# Side-chain chemistry of a minibinder against a molybdopterin synthase sulfur carrier subunit

This site on the molybdopterin synthase sulfur carrier subunit from Pterygota mixes nonpolar and charged side chains across strands, loops and helices. A binder faces the problem of covering the greasy surfaces while leaving nearby charges with water or a suitable partner.

Target sequence: MMTNNLKVPVKVLFFAKARELSGRKESELEIECSLTYECLLDTLVKEFSLELVENHLILAVNQEYKSAGHNIVLKAGDEIAVIPPLSGARRQALQNSIDPLVSGEV

Starting design, a helical minibinder of 86 residues: DLSLLREMSETAKDLYEHVYETGKGSFYAKFGIETFETIIEVIEESEKKYGAKNETVSRIHEENKGYLKMAKKLLKKVEAAEAANQ

Structure prediction before any mutation:
Amino acid sequence: MMTNNLKVPVKVLFFAKARELSGRKESELEIECSLTYECLLDTLVKEFSLELVENHLILAVNQEYKSAGHNIVLKAGDEIAVIPPLSGARRQALQNSIDPLVSGEV
Amino acid sequence: DLSLLREMSETAKDLYEHVYETGKGSFYAKFGIETFETIIEVIEESEKKYGAKNETVSRIHEENKGYLKMAKKLLKKVEAAEAANQ
């Protein structure tokens, strides 16, 4: 029996590494309808085994970025996307990994 | 090591496939396009500096250029559909 009427069912989408770790492309989750970004992230990490990437995830709710320090309001049927970090944040790391391969100095 | 390149390419492809399958999500399509563009730019910068000496990197480069072209077409289609529903 649902003993907490503050929870709503939401759809969670997993991309790339998050999909691999969670083992699925999407899932349903019952979660508090009002919570902080940090609480949402922690719940997703624990529920779907995302610890390896938890410091690198980007969360979107209904196709809008959510960020630390903000409160999030959810309704039944809302969509939460778990996305690997922004490509811009990884550009230099990618450059550093590719240059040796292309130059032949591995 | 190719692991980061493969991870980023897989992410962009997953986003593209989601939008292709659902016909929705211009947000996800734009995210994938940005990632394809970053991959292509980094490879091109490296190959301009050192020559295209790595066949695996060159193959991934061509693959991502193909995906970028398809993803841009898909974005236009999805944006048109979203505008019609607004």
């Amino acid at each position: 029996m649902m003993t907490n009427n503050l929870k709503v069912p939401v759809k969670v989408l997993f991309f790339a590494k998050a999909r691999e770790l969670s083992g699925r492309k999407e899932s349903e989750l019952e979660i508090e309808c009002s919570l902080t970004y940090e609480c949402l992230l922690d719940t997703l990490v624990k529920e779907f085994s995302l610890e390896l990437v938890e410091n690198h995830l980007i969360l979107a709710v209904n196709q809008e970025y959510k960020s630390a320090g903000h409160n999030i309001v959810l309704k039944a049927g809302d969509e939460i996307a778990v996305i690997p970090p922004l490509s811009g944040a990884r550009r230099q790391a990618l450059q550093n990994s590719i240059d040796p391969l292309v130059s032949g100095e591995v | 090591d190719l692991s980061l390149l493969r991870e980023m390419s897989e992410t962009a492809k997953d986003l593209y496939e989601h939008v292709y399958e659902t016909g929705k999500g211009s947000f996800y399509a734009k995210f994938g396009i940005e990632t394809f563009e970053t991959i292509i730019e980094v490879i091109e910068e490296s190959e301009k500096k050192y020559g295209a000496k790595n066949e695996t990197v060159s193959r991934i480069h061509e693959e991502n250029k193909g995906y970028l072209k398809m993803a841009k077409k898909l974005l236009k289609k999805v944006e048109a559909a979203e505008a019609a529903n607004q």

All structures and binding outcomes here are computational predictions, with no measurement behind them. Each variant is made from, and compared with, the best design so far. Replacements are always in the binder, and target residues are labelled as such.

## M to Y at position 8 and H to V at position 18

Replacing M with Y at position 8 and H with V at position 18 is predicted to impair binding. In the first helix, M8 lies against target S87, R90 and L94, whereas Y8 meets target A16 and L86. The short V18 loses the histidine's contacts with target L13 and F15. Either change could be responsible, and neither is kept.

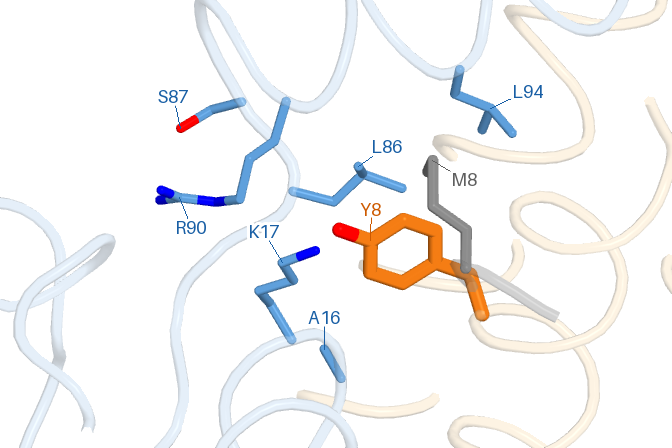
M to Y at position 8 near target A16, L86, S87, R90 and L94, with the old side chain gray, the new one orange and target residues blue. Here and below, any dashes link polar atoms that lie close in one sampled model; the text follows the consensus of the predictions, so the two can differ.

## F to H at position 27 and Y to R at position 28

The variant with F to H at position 27 and Y to R at position 28 ranks far worse. In the second helix, F27 covers target A60, Q63 and Y65, while Y28 rests on a patch including target L13, F15 and A81 and hydrogen-bonds to target E79. The variant cannot be placed reliably, but its more polar side chains probably suit this largely nonpolar surface poorly.

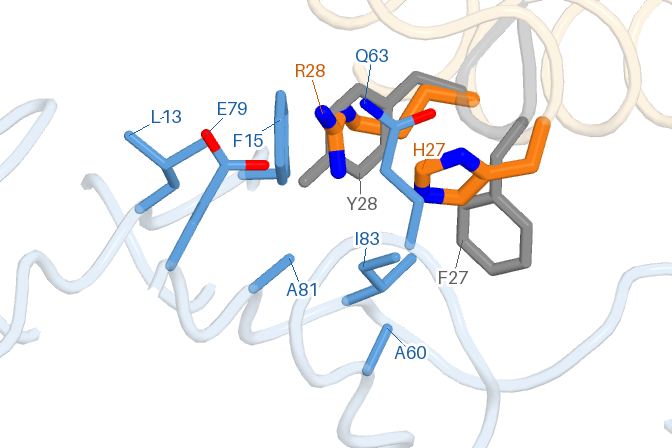
F to H at position 27 and Y to R at position 28, overlaid on the earlier design's pose beside target L13, F15, A60, Q63 and E79.

## L to A at position 4 and E to Q at position 41

Together, L to A at position 4 and E to Q at position 41 leave the ranking about unchanged. L4's packing against target A93 and L94 dwindles to glancing contact, and Q41 gives up a salt bridge to target R91. Neither interaction appears essential, perhaps because L5 and E45 also engage this target helix. The starting design is retained.

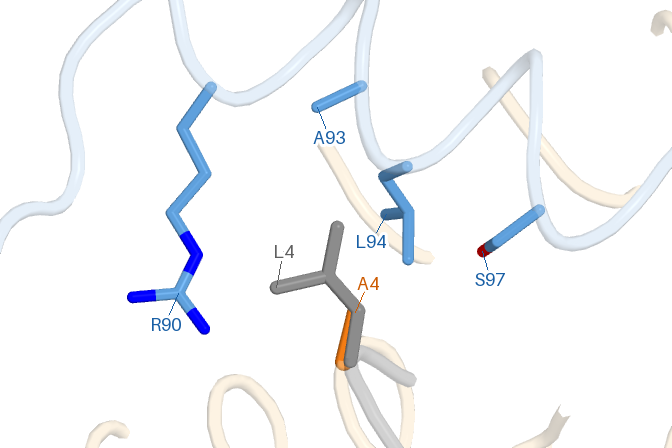
L to A at position 4 beside target R90, A93, L94 and S97.

## S to R at position 26

With S to R at position 26, the design ranks about the same. Both side chains only graze target Q63, so the added charge seems to find no partner. The replacement is not kept.

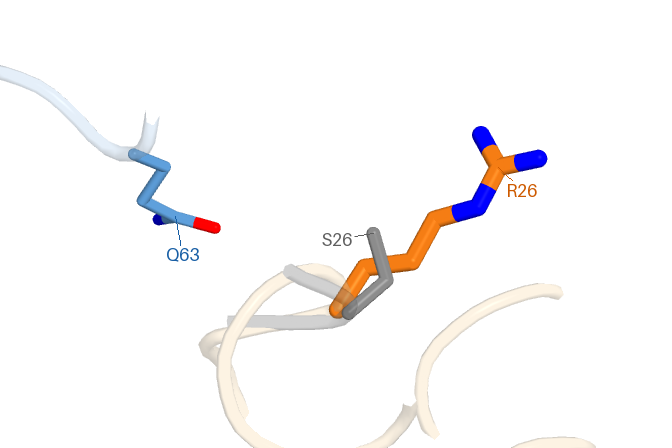
S to R at position 26 beside target Q63.

## V to Q at position 42 and Y to V at position 50

Combining V to Q at position 42 with Y to V at position 50 is predicted to destabilize the complex. Q42 still meets target R91 and L94 but loses target Q95, and V50 no longer reaches target D99. A polar amide beside leucine and the loss of a broad ring are both plausible costs.

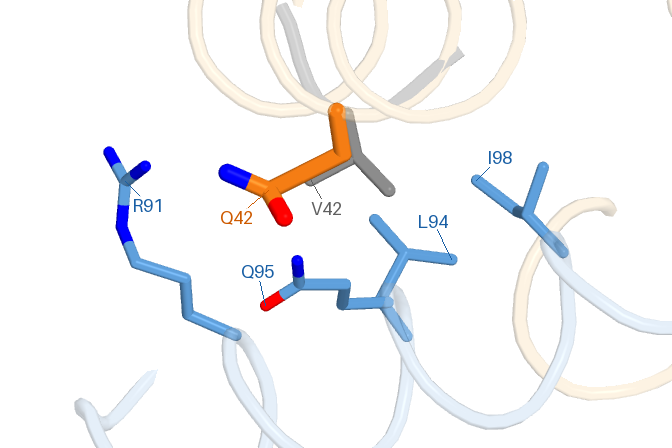
V to Q at position 42 among target R91, L94, Q95 and I98.

## H to E at position 18

On its own, H to E at position 18 underperforms in silico. Glutamate keeps contact with target F15 but, like valine earlier, loses target L13. A ring probably covers this nonpolar pair better than a carboxylate or a short branched group.

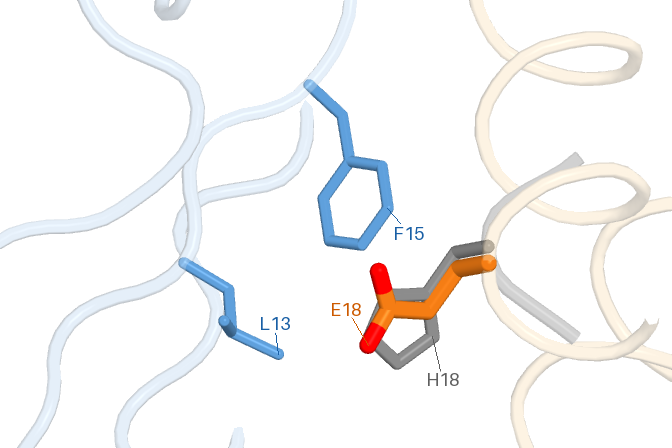
H to E at position 18 beside target L13 and F15.

## D to V at position 14 and S to M at position 46

The pairing of D to V at position 14 and S to M at position 46 ranks far worse. D14 forms a salt bridge with target R19 and a hydrogen bond to the backbone of target A16, while S46 hydrogen-bonds to target D99. The nonpolar replacements cannot reproduce these bonds, which may explain the result, although the variant's position on the target is uncertain.

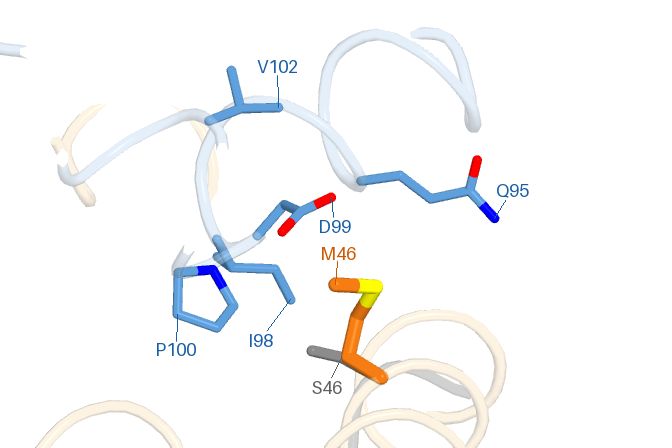
S to M at position 46 near target I98, D99, P100 and V102.

## D to M at position 14 and G to K at position 25

A variant carrying D to M at position 14 and G to K at position 25 is predicted to bind worse. M14 leans on target F15 and R19 without the aspartate's polar bonds. In a binder loop, K25 gains a salt bridge to target E79, while elsewhere E7 loses its bridge to target R90. The gains apparently fail to offset the losses.

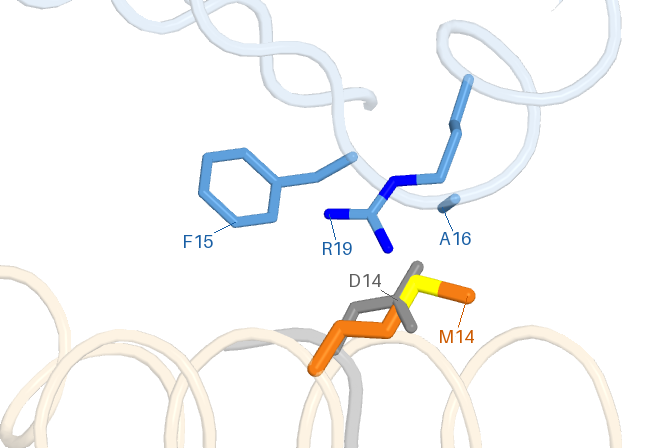
D to M at position 14 beside target F15, A16 and R19.

## S to M at position 46

Taken alone, S to M at position 46 ranks worse. Methionine touches target I98, D99 and V102 but forfeits the serine's hydrogen bond, and a new bond from Y50 to target D99 does not seem to compensate. The larger drop when position 14 also changes suggests that D14 matters too. The starting design remains the best design so far.

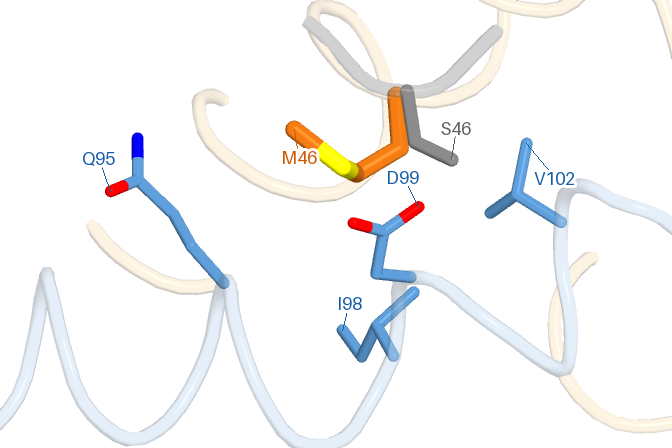
S to M at position 46 among target Q95, I98, D99 and V102.

## N to L at position 64

Changing N to L at position 64 is predicted to improve binding, and the replacement is carried forward. Neither residue makes lasting contact with the target from this site in the third helix, although I39 now meets target L94. Direct contacts do not explain the gain. Leucine favors helices more than asparagine does and may steady the binder's fold.

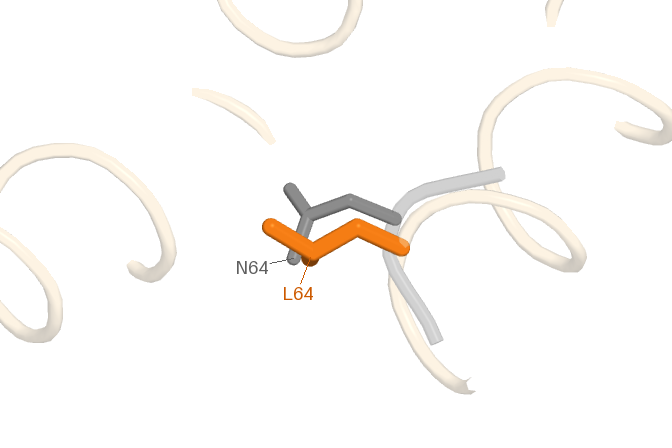
N to L at position 64, with no target residue near enough to draw.

## F to Y at position 31 and N to H at position 54

Introducing F to Y at position 31 and N to H at position 54 has little effect on the ranking. Y31 preserves packing against target Y65, I83 and L86 and adds hydrogen bonds to the backbone of target P84 and L86. H54 loses the asparagine's bond to the backbone of target L101. The effects may cancel, and the pair is not adopted.

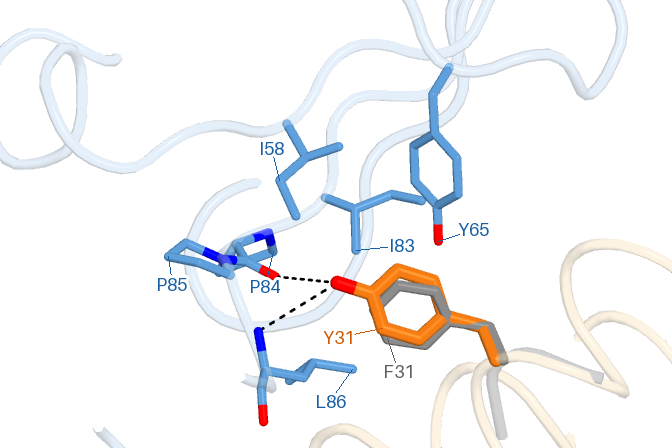
F to Y at position 31 beside target Y65, I83, P84 and L86.

## L to M at position 4

The replacement L to M at position 4 underperforms in silico. Methionine retains target A93 and L94 and adds target R90, but T11 loses target P84 and F27 loses target I83. Since alanine is tolerated here in an earlier pair, the local contacts offer no clear explanation.

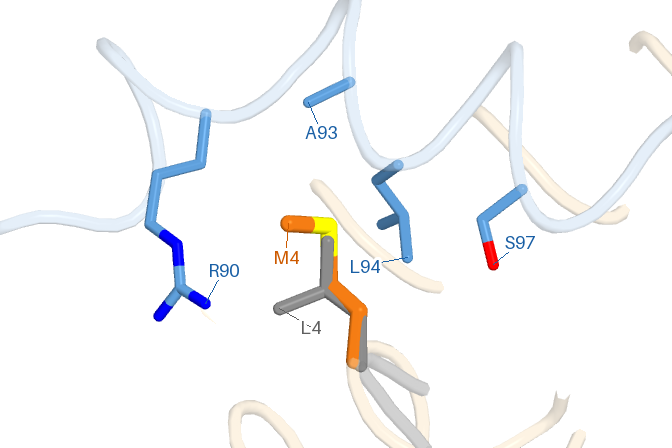
L to M at position 4 beside target R90, A93, L94 and S97.

## E to Q at position 10 and F to Y at position 31

With E to Q at position 10 and F to Y at position 31, the variant ranks better and becomes the best design so far. The tyrosine hydroxyl again bonds to the backbone of target P84 and L86, and both L15 and Y28 gain contact with target I83. Q10 only brushes target A16, where E10 has no stable contact. The new bonds plausibly help, but no variant isolates them from the removal of charge at position 10.

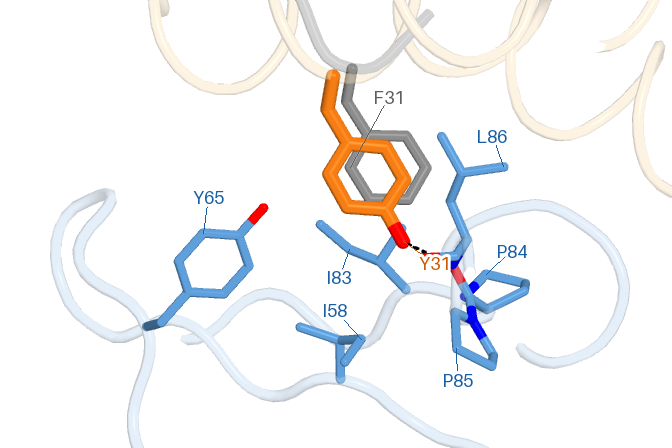
F to Y at position 31 with target I58, Y65 and I83 through L86.

## E to R at position 34 and A to G at position 52

Adding E to R at position 34 and A to G at position 52 is predicted to stabilize the complex, and both are kept. R34 lies against target L86, as glutamate does. G52 skims target V102 from a loop, and N54 loses its bond to the backbone of target L101. These contacts leave the gain unexplained, though altered charge or loop flexibility could contribute.

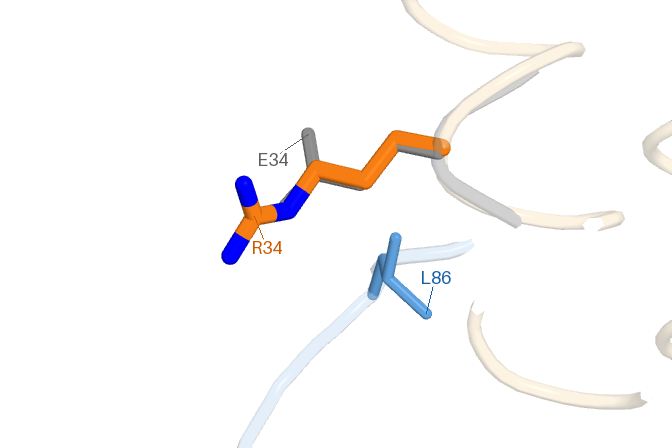
E to R at position 34 beside target L86.

## S to Y at position 46

The variant with S to Y at position 46 is predicted to bind worse. The bulky ring meets target I98 and P100 in place of target D99 and V102, and K49 gains a salt bridge to target D99. As with methionine, the result suggests that this position prefers a small hydrogen-bond donor.

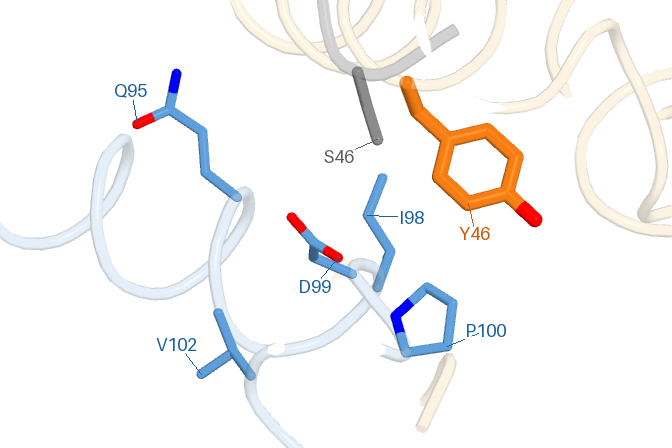
S to Y at position 46 near target I98, D99, P100 and V102.

## M to E at position 8 and R to V at position 34

Changing M to E at position 8 and R to V at position 34 gives a variant that ranks far worse. E8 trades the methionine's contact with target L94 for target L86 and a salt bridge to target R90. V34 loses target L86, and Y31 loses its bond to the backbone of target P84. Disturbed packing may outweigh the new charge pair, but the two replacements cannot be judged separately.

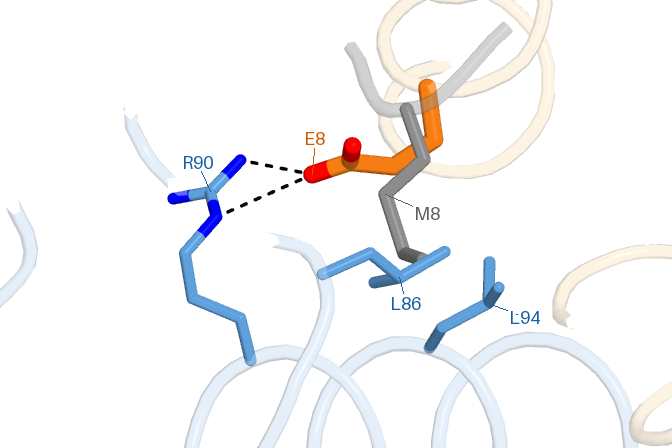
M to E at position 8 among target L86, R90 and L94.

## The final design and what the target favors

The best design overall has this sequence: DLSLLREMSQTAKDLYEHVYETGKGSFYAKYGIRTFETIIEVIEESEKKYGGKNETVSRIHEELKGYLKMAKKLLKKVEAAEAANQ

It carries E to Q at position 10, F to Y at position 31, E to R at position 34, A to G at position 52 and N to L at position 64. It ranks far better than the start, and its interface is predicted with confidence.

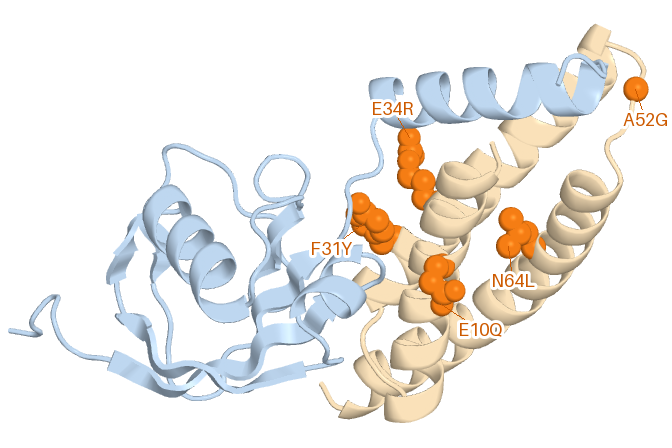
The final complex, with the target pale blue, the binder pale orange and side chains that differ from the start as orange spheres.

The predictions favor rings over the target's strands: histidine at binder position 18, aromatics at 27 and 28 (tested only together), and a tyrosine at 31 that reaches the target's loop backbone. Nonpolar side chains at 8 and 42 appear to suit target L94, although that evidence also comes from paired replacements. Around this packing, the predictions favor aspartate at 14 facing target R19 and a small hydroxyl at 46 facing target D99. Leucine is preferred at 64, away from the interface, while Q10, Y31, R34 and G52 are supported only in their pairs.

The changes to avoid, on these predictions, are putting charge in place of the rings or M8, enlarging position 46, and exchanging the polar bonds at 14 and 46 for nonpolar contact.